Scientist: The target is a GNAT superfamily N-acetyltransferase from Actinomycetes, perhaps one domain of it; enzymes of this family move an acetyl group from acetyl-CoA onto an amine. Target sequence: MSATILRHADLSTDSDAVTALMSDYLSWAVGRLREEYGVEDSPTDLSAIRESLPSFVPPKGLLIVAERDGEPVGVAALRTLTPEMAEVKRMYVDPRGRGLGLGAALLDRLLTEAHGTLGATTIRLDTCRFMTDAQRLYLSRGFVERGPYEETEIPAHMRQHWRFFERDLHSAPTDARPAIPLSPME
The parent is a three-helix minibinder of 69 residues. Starting sequence: MKKFKNLSDDDIDEFFKIFEEFFGGGFTEESFKDFLEYIEEKYAKTGNPKKFKDLLYLLLFVLYMFFLQ

The two are predicted to dock like this:
């Protein structure tokens, strides 16, 4: 049986592993296009990825690592948009962590931390239109779709290919466990 | 200003349909290779090398937005 845990990142020891989770596929893709097609101008700057990590530290944000058998296999982060509003960033689970419900576990942890650690009362995110499994997860956790928000980093001419979501953190999804059981014998 | 000046809105819409087809099941070396072979056949080999190049930059942009934004 695999042991999985979720924890706050420790940037003094996790920086390499977290950077790799965030950037290894993109870095490989950039190299492939350079080698095969001569693509020289790239939006990818690996130093920017590592340099961005301190922004995911309270009170500006936070960063969660998912481990499987002691190995980091997933990340999820929050950034603060305003004192009351947080945004999900960097949500990713590596293939080595797939099939274990880690995406849901990371999101649930971010929902708790957005309010409990950052003091946010609203949480937002965006995702590509084709990420239907992710969208089902967000809807199942009480997110509702909305239009693009002002702080989005998605360029205006690309926004039709993204979906935008938000959730109120004042109220949990209705806890269906009633104070009075329907059938105490059962 | 726009890096994708050789792409119409229809080209961008088609890109995302193709992107979903190949990457909806995951970001792997195989799905990346298959995607590139498809757009090369469709664009580079049919006389649209400027569109093909813009699609490669769009691919990197979309991957960047997915992983880093």
């Amino acid at each position: 049986m695999s042991a999985t845990i979720l924890r706050h990142a420790d940037l003094s020891t996790d920086s390499d592993a977290v950077t790799a989770l965030m950037s290894d596929y993109l870095s490989w893709a950039v190299g492939r296009l350079r080698e095969e097609y001569g693509v020289e101008d790239s939006p990818t700057d690996l130093s920017a990825i590592r340099e961005s990590l301190p922004s995911f530290v309270p009170p500006k944000g936070l960063l969660i690592v998912a481990e499987r058998d002691g190995e980091p296999v997933g990340v999820a982060a929050l950034r603060t948009l305003t004192p009351e509003m947080a945004e999900v960033k960097r949500m990713y689970v590596d293939p080595r962590g797939r099939g274990l419900g880690l995406g849901a576990a990371l999101l649930d942890r971010l929902l708790t931390e957005a309010h409990g650690t950052l003091g946010a009362t609203t949480i937002r995110l965006d995702t590509c239109r084709f990420m239907t499994d992710a969208q089902r997860l967000y809807l199942s956790r009480g997110f509702v779709e909305r239009g693009p928000y002002e702080e989005t980093e998605i360029p205006a001419h690309m926004r039709q290919h993204w979906r935008f979501f938000e959730r109120d953190l004042h109220s949990a999804p209705t806890d269906a466990r009633p104070a009075i059981p329907l059938s105490p014998m059962e | 200003m726009k890096k994708f000046k050789n792409l119409s809105d229809d080209d961008i819409d088609e890109f995302f349909k193709i992107f979903e087809e190949f990457f909806g099941g995951g970001f792997t070396e195989e799905s990346f290779k298959d995607f590139l072979e498809y757009i090369e056949e469709k664009y580079a080999k049919t006389g649209n090398p400027k569109k093909f190049k813009d699609l490669l930059y769009l691919l990197l942009f979309v991957l960047y937005m997915f992983f880093l934004q």
What does the site look like?

Colleague: Much of it is a helical surface running from the target's Leu21 to Tyr37, rich in nonpolar and aromatic side chains but with a charge at Arg32. Beside it lie a loop from Val39 to Asp45, which carries Asp41, and a patch around Phe130, Met158 and His161. The binder's helix 3 covers much of this, helped by helices 1 and 2. Structures and effects here are computed, not measured: each effect comes from comparing how a structure prediction model rates the interfaces. Whether any variant really binds is unknown.

Scientist: Take E40Q + F52P first. Glu40 is on the binder's helix 2 and Phe52 on helix 3. What happens?

Colleague: Predicted binding is weaker, so the parent stays. Glu40 hydrogen-bonds to the target's Tyr37 and packs on it, and Phe52 packs on the same residue. Gln40 keeps the packing but loses the hydrogen bond, while Pro52 has no lasting contact with the target. The likely reason is the missing aromatic ring and hydrogen bond at Tyr37, though the pair can't be separated.

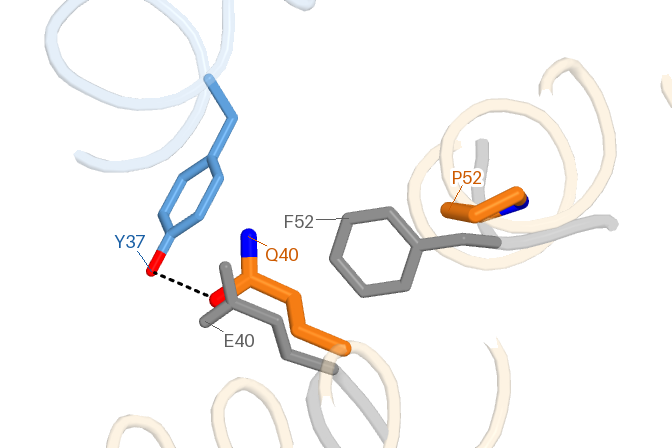
E40Q + F52P in close-up, with the old side chains in gray, the new ones in orange and the target's Tyr37 in blue. These views use one predicted model apiece and draw its polar contacts as dashes; the description keeps to bonds found in a majority of the models.

Scientist: And F23L + F61Y, on helices 1 and 3?

Colleague: This variant underperforms the parent in silico. Phe23 only grazes the target's Tyr25 and Phe130, and Leu23 loses even that. Tyr61 keeps Phe61's packing on Pro155 and Met158 and adds Thr44. The contacts don't account for the drop.

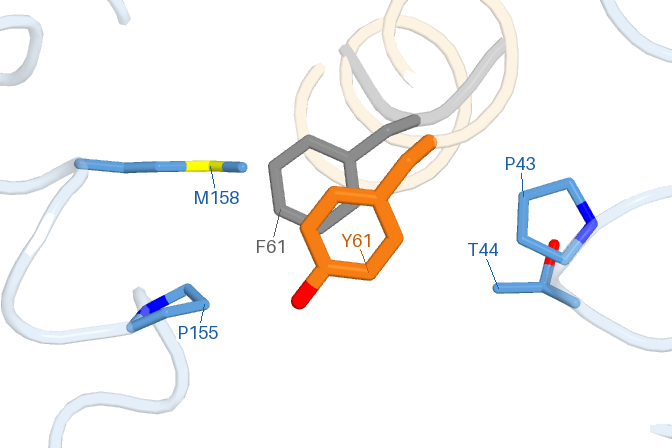
F61Y in close-up, with the target's Pro43, Thr44, Pro155 and Met158.

Scientist: What about L60E + L68Q, both on helix 3?

Colleague: Computed binding goes down, and the parent is kept. Leu60 sits among the target's Ala29, Val30, Leu33 and Pro43; Glu60 keeps only Val30 and turns to Ser42, with a hydrogen bond. Leu68 packs on Met22, Leu26 and Ile49, and Gln68 gives these up for hydrogen bonds to Arg90 and the backbone of Met22. A charge placed at a largely nonpolar patch is probably costly at position 60, but the two effects are mixed.

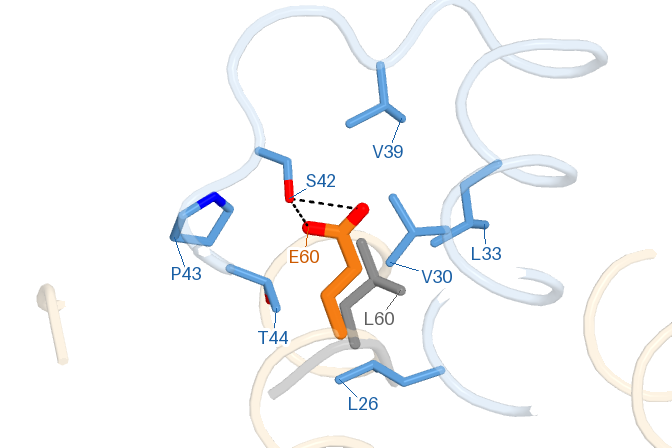
L60E in close-up, with the target's Leu26, Val30, Leu33, Val39, Ser42, Pro43 and Thr44.

Scientist: On helix 1, F19R + E20D changes two neighbors that both pack on the target's Phe130. Does that help?

Colleague: No, predicted binding is weaker again. Arg19 still packs on Phe130, adds Cys128 and hydrogen-bonds to the backbone of His161. Asp20, however, makes only slight contact with Arg129 and Phe130, perhaps because its side chain is shorter. Elsewhere, the binder's Thr28 loses its backbone hydrogen bond to the target's Tyr25, and Leu56 loses Leu33.

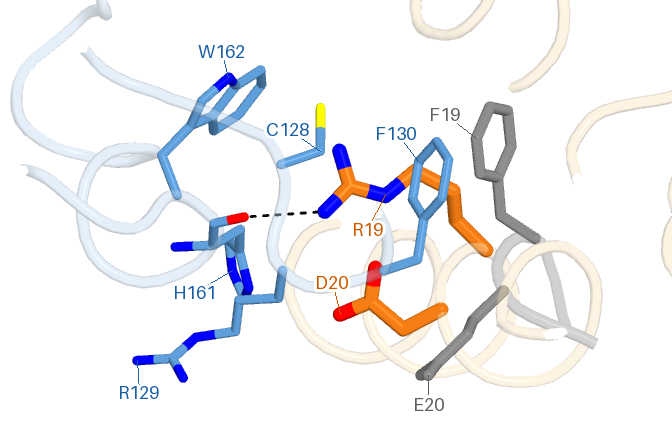
F19R + E20D in close-up, with the target's Cys128, Arg129, Phe130, His161 and Trp162.

Scientist: Next is I12Y + Y57H, on helices 1 and 3.

Colleague: Computed binding hardly moves, so the parent remains. Ile12 touches the target's His161 only lightly, whereas Tyr12 packs on His157. At 57, Tyr packs on Val39 and Asp41; His57 keeps Val39 and hydrogen-bonds to the backbone of Asp41. The binder's Asp13 loses its hydrogen bond to His161, so gains and losses may simply cancel.

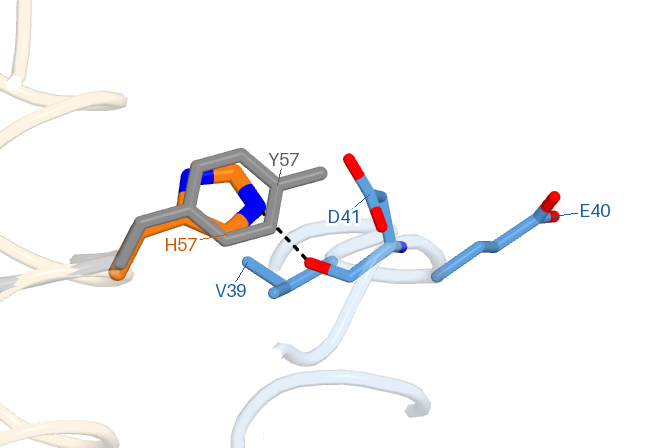
Y57H in close-up, with the target's Val39, Glu40 and Asp41.

Scientist: I12M + Q69M puts methionine on helix 1 and at the C-terminal end. Any effect?

Colleague: None to speak of in the predictions. Met12 packs on the target's His161, and Met69 packs on Glu153 while keeping the backbone hydrogen bond to Lys89. Against that, Asp13 loses its hydrogen bond to His161 and Phe19 its packing on Phe130. Again the changes seem to offset one another, and the parent stands.

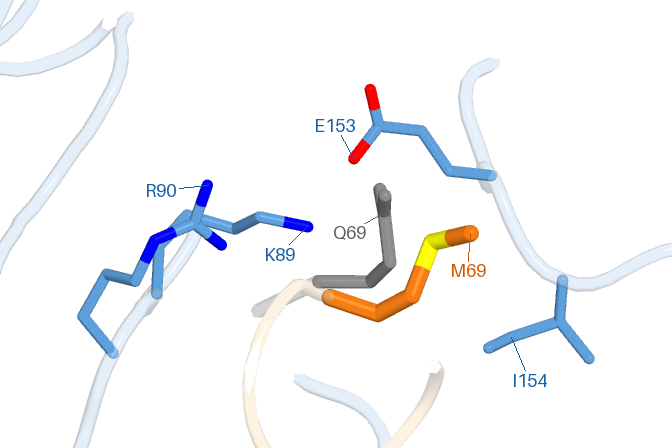
Q69M in close-up, with the target's Lys89, Arg90, Glu153 and Ile154.

Scientist: Then L59K + F66E, which brings two charges to helix 3?

Colleague: It underperforms in silico and is dropped. Leu59 has slight contact with the target's Leu33, and Lys59 has none that lasts. Phe66 packs on Met131; Glu66 leaves it for Thr127 and the backbone of Cys128, hydrogen-bonding to both. A charged side chain is a poor substitute for an aromatic one against nonpolar Met131, which may be part of the loss.

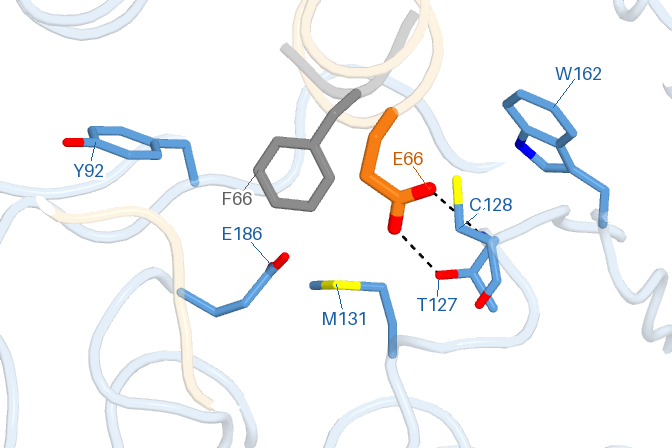
F66E in close-up, with the target's Tyr92, Thr127, Cys128, Met131, Trp162 and Glu186.

Scientist: L36F + L68V stays nonpolar, with a larger side chain on helix 2 and a smaller one on helix 3. How does it fare?

Colleague: Far worse by prediction. Phe36 packs on the target's Leu33 and also on Tyr37. Val68 keeps Ile49 and the backbone hydrogen bond to Arg90, but loses Met22 and Leu26. Meanwhile the binder's Phe32 loses Ala29, Arg32 and Leu33. The bulkier ring at 36 may crowd Phe32, though nothing here isolates it. The parent is unchanged.

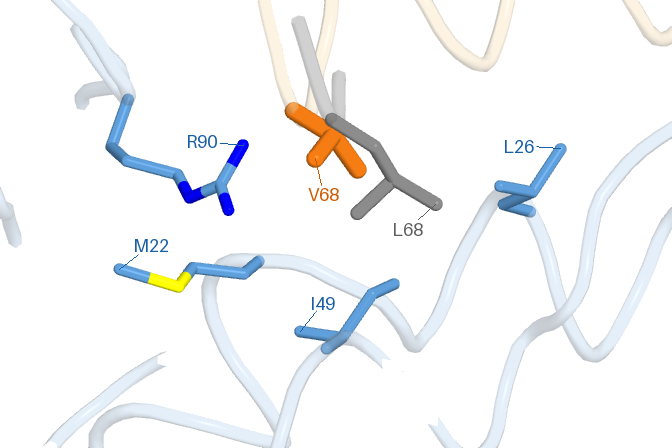
L68V in close-up, with the target's Met22, Leu26, Ile49 and Arg90.

Scientist: Now K33D + L68N. Lys33 is on helix 2, beside the target's Arg32.

Colleague: This one outperforms the parent in silico and becomes the new parent. Lys33 barely meets Arg32, while Asp33 forms a salt bridge with it; swapping like charges for opposite ones is a plausible source of the gain. Asn68 keeps Ile49 and the backbone hydrogen bond to Arg90 but gives up Met22 and Leu26, and the binder's Phe67 picks up Met22. Lys3 also gains a salt bridge with Asp41. The share due to each substitution is unknown.

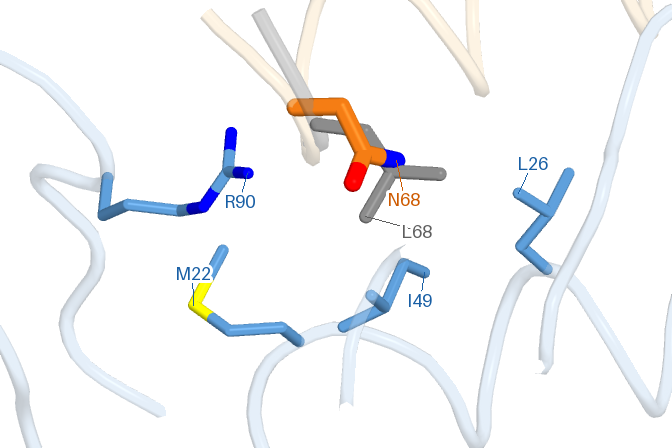
L68N in close-up, with the target's Met22, Leu26, Ile49 and Arg90.

Scientist: Against that parent, what does D13L + G25K do, on helix 1 and in the loop after it?

Colleague: Predicted binding stays level, so it isn't carried forward. Asp13 now touches the target's His161 only lightly, and Leu13 packs on it. Lys25 gains a hydrogen bond to Arg98, but through its backbone. The new lysine side chain has no listed contact of its own, which may be why it adds little.

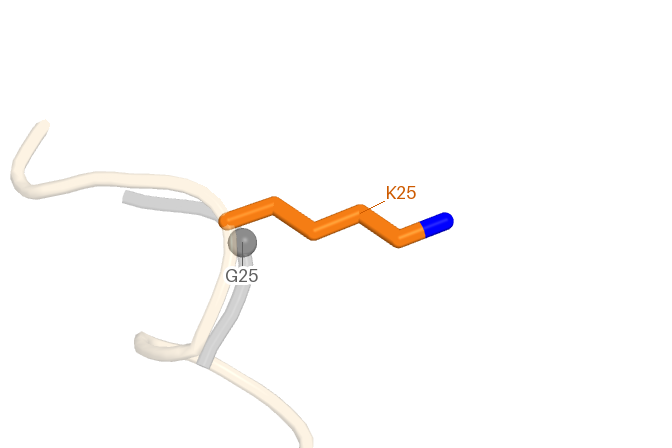
G25K in close-up, with no target residue close enough to be drawn.

Scientist: F61Y returns, this time as F61Y + Y64K on helix 3.

Colleague: The computed result matches the parent's, which is retained. Tyr61 keeps the target's Met158 and hydrogen-bonds to His157, but loses Pro43 and Pro155. Lys64 keeps Leu26, loses Thr44 and forms a salt bridge with Asp41. The binder's Lys3 loses its own salt bridge with Asp41, so one positive partner appears to replace another.

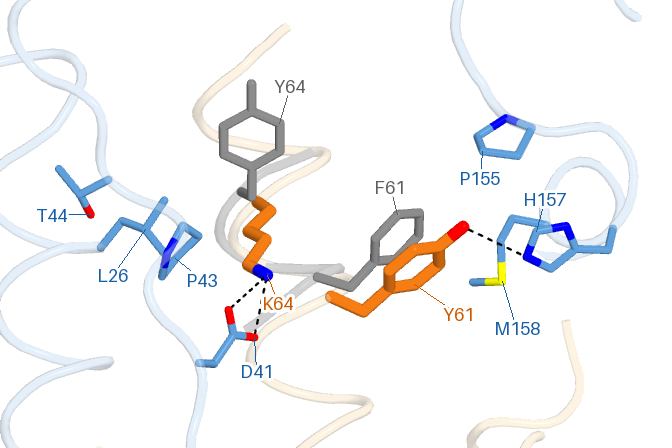
F61Y + Y64K in close-up, with the target's Leu26, Asp41, Pro43, Thr44, Pro155, His157 and Met158.

Scientist: What if two aromatics shrink, F32V on helix 2 + F67H on helix 3?

Colleague: Computed binding falls sharply. Phe32 packs on five target residues, Tyr25, Trp28, Ala29, Arg32 and Leu33; Val32 keeps only Trp28. His67 holds on to Met22, Tyr25 and Tyr92 and adds Asp24, hydrogen-bonding to its backbone. Judging by contacts, the smaller side chain at 32 is the likelier culprit, but the pair doesn't prove it. The parent stays.

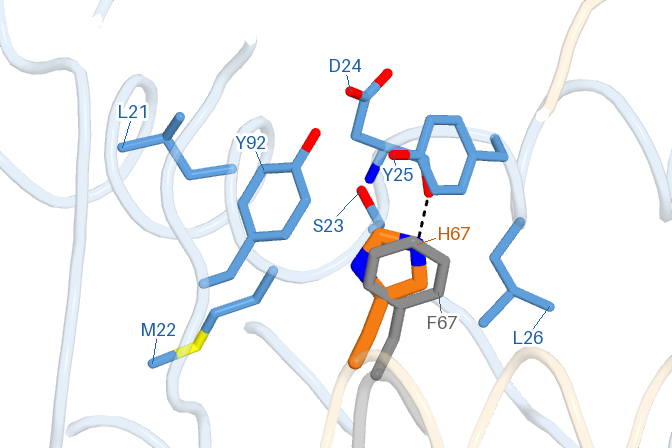
F67H in close-up, with the target's Leu21, Met22, Ser23, Asp24, Tyr25, Leu26 and Tyr92.

Scientist: And F16M + L55A, on helices 1 and 3?

Colleague: Nothing much changes in the predictions, and the parent holds. Phe16 packs on the target's Met158, His161 and Trp162; Met16 keeps His161 and takes up Phe130. Position 55 has no lasting target contact before or after. Methionine is also large and nonpolar, so it may stand in adequately for phenylalanine here.

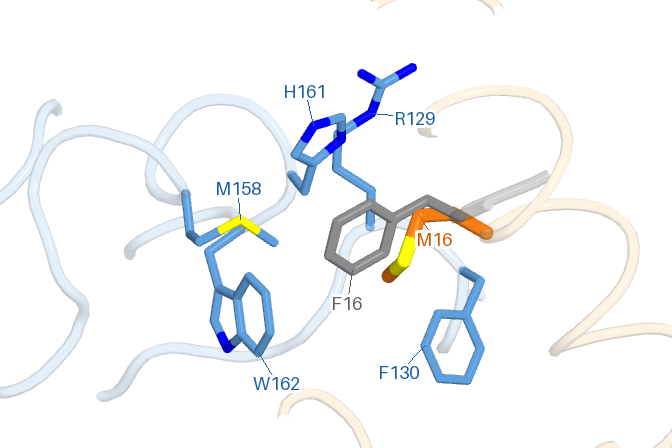
F16M in close-up, with the target's Arg129, Phe130, Met158, His161 and Trp162.

Scientist: S8T + Y57K changes a loop residue and puts a positive charge near the target's Asp41. Does the charge pay?

Colleague: Not visibly: predicted binding is about equal, and the parent is kept. Lys57 forms a salt bridge with Asp41 and packs on Pro43, but Tyr57's packing on Val39 is gone. The new charge pairing may just repay the lost aromatic contact. Position 8 doesn't reach the target in either form.

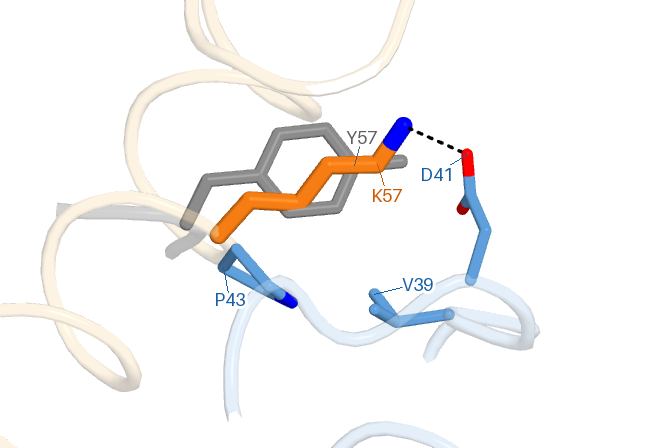
Y57K in close-up, with the target's Val39, Asp41 and Pro43.

Scientist: F19L + M65G next, on helices 1 and 3.

Colleague: By prediction, binding is much weaker, and the binder's pose shifts. Leu19 still packs on the target's Phe130. Met65 packs on Ile154, Pro155 and Trp162, and Gly65, having no side chain, keeps none of them. That makes position 65 the likelier source, without proving it. The parent stays in place.

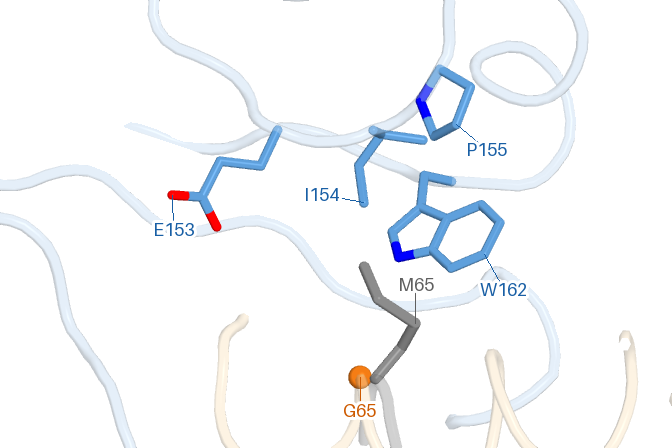
M65G in close-up, with the target's Glu153, Ile154, Pro155 and Trp162.

Scientist: Position 57 again, now with arginine: Y57R + L63I.

Colleague: Predicted binding is stronger, and this variant is the new parent. Arg57 forms a salt bridge with the target's Asp41, hydrogen-bonds to its backbone and packs on Pro43, though Val39 is lost. Ile63 keeps Leu63's packing on Tyr25 and adds Leu26. Opposite charges at 57 and Asp41 probably help, but Ile63 and new contacts from the binder's Phe4 and Asp13 may contribute too.

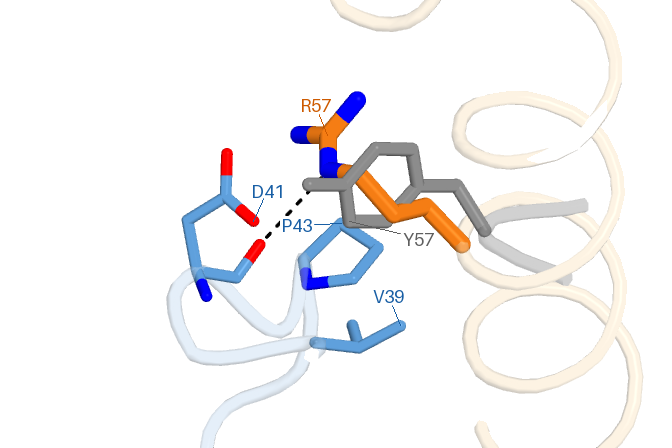
Y57R in close-up, with the target's Val39, Asp41 and Pro43.

Scientist: Against this parent, what about F27L + L36V, in the loop before helix 2 and on helix 2 itself?

Colleague: The two are on a par in silico, so the parent doesn't change. Leu27 packs on the target's Tyr25 just as Phe27 does. Val36 keeps Tyr37 but loses Leu33, as expected of a smaller side chain. Small gains elsewhere, such as the binder's Lys53 on Val39, may cover that.

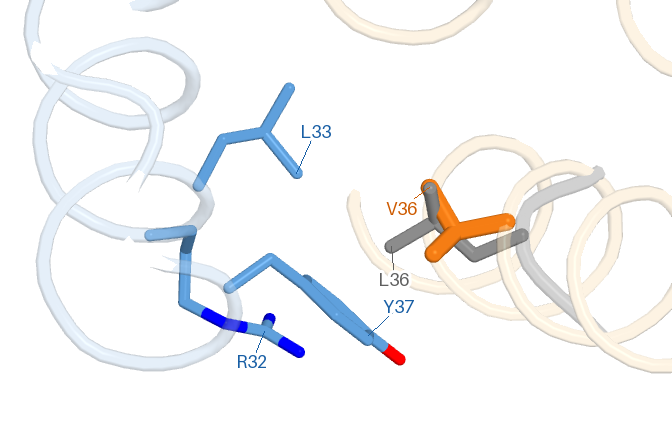
L36V in close-up, with the target's Arg32, Leu33 and Tyr37.

Scientist: And F16M + F27L, which pairs two substitutions already seen separately?

Colleague: Computed binding is again about the same, and the parent is kept. Met16 holds the target's Met158 and His161 and adds Trp162, while Leu27 stays on Tyr25. Both replacements remain nonpolar, which probably explains the small effect.

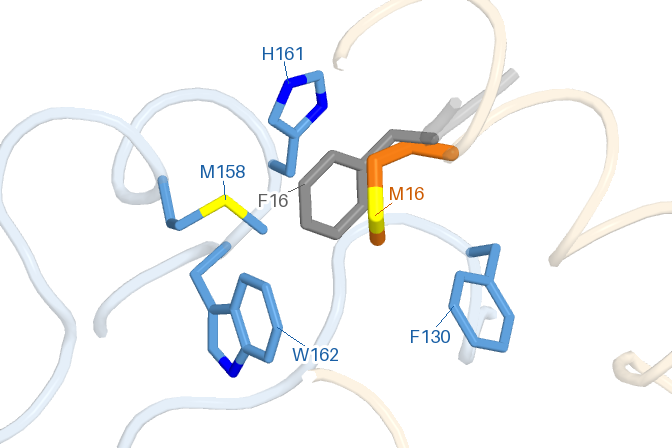
F16M in close-up, with the target's Phe130, Met158, His161 and Trp162.

Scientist: Which variant is best overall, then?

Colleague: The one carrying K33D + L68N and Y57R + L63I. Its computed binding is far stronger than the starting design's, and its interface is predicted with confidence. Final sequence: MKKFKNLSDDDIDEFFKIFEEFFGGGFTEESFDDFLEYIEEKYAKTGNPKKFKDLLRLLLFVIYMFFNQ

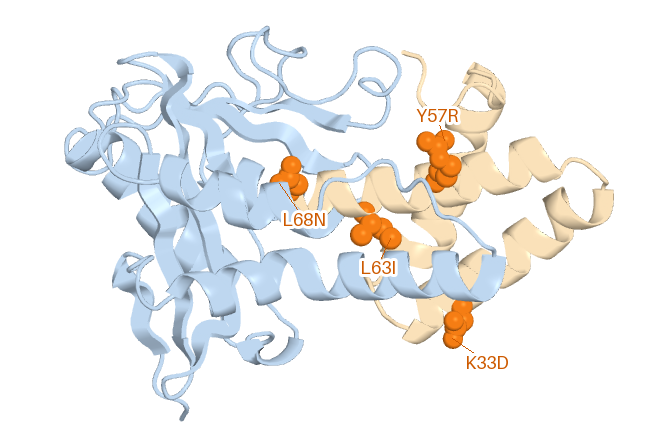
The whole final complex, with the target in pale blue, the binder in pale orange and the side chains that differ from the start as orange spheres.

Scientist: So what does this target want from a binder?

Colleague: The predictions favor a broad nonpolar face with charges matched at its edges. At the center, Phe32 covers the target's helix from Tyr25 to Leu33, and the variant that shrinks it does far worse. Leu60 and Met65 also call for sizeable nonpolar side chains: glutamate at 60 and glycine at 65 both occur in losing variants. Phe66, over Met131, looks similar, since glutamate there comes with a loss.

At the edges, an acid at 33 suits Arg32, and a base at 57 suits Asp41. Arginine is in a winning variant at 57, while lysine and histidine make little difference. Near Tyr37, keeping Glu40 and Phe52 looks prudent.

Some positions are forgiving. Methionine at 16 and leucine at 27 cost little, and valine at 36 is tolerated, whereas phenylalanine at 36 appears in a much weaker variant. Position 68 accepts asparagine in the best design, although glutamine and valine there both sit in losing pairs. Tyrosine at 61 is unsettled, with one loss and one tie.

What to avoid, then, is a charge facing the nonpolar patches, or a side chain too small to fill them. Because every variant changes two residues, these lessons remain inferences until single substitutions test them.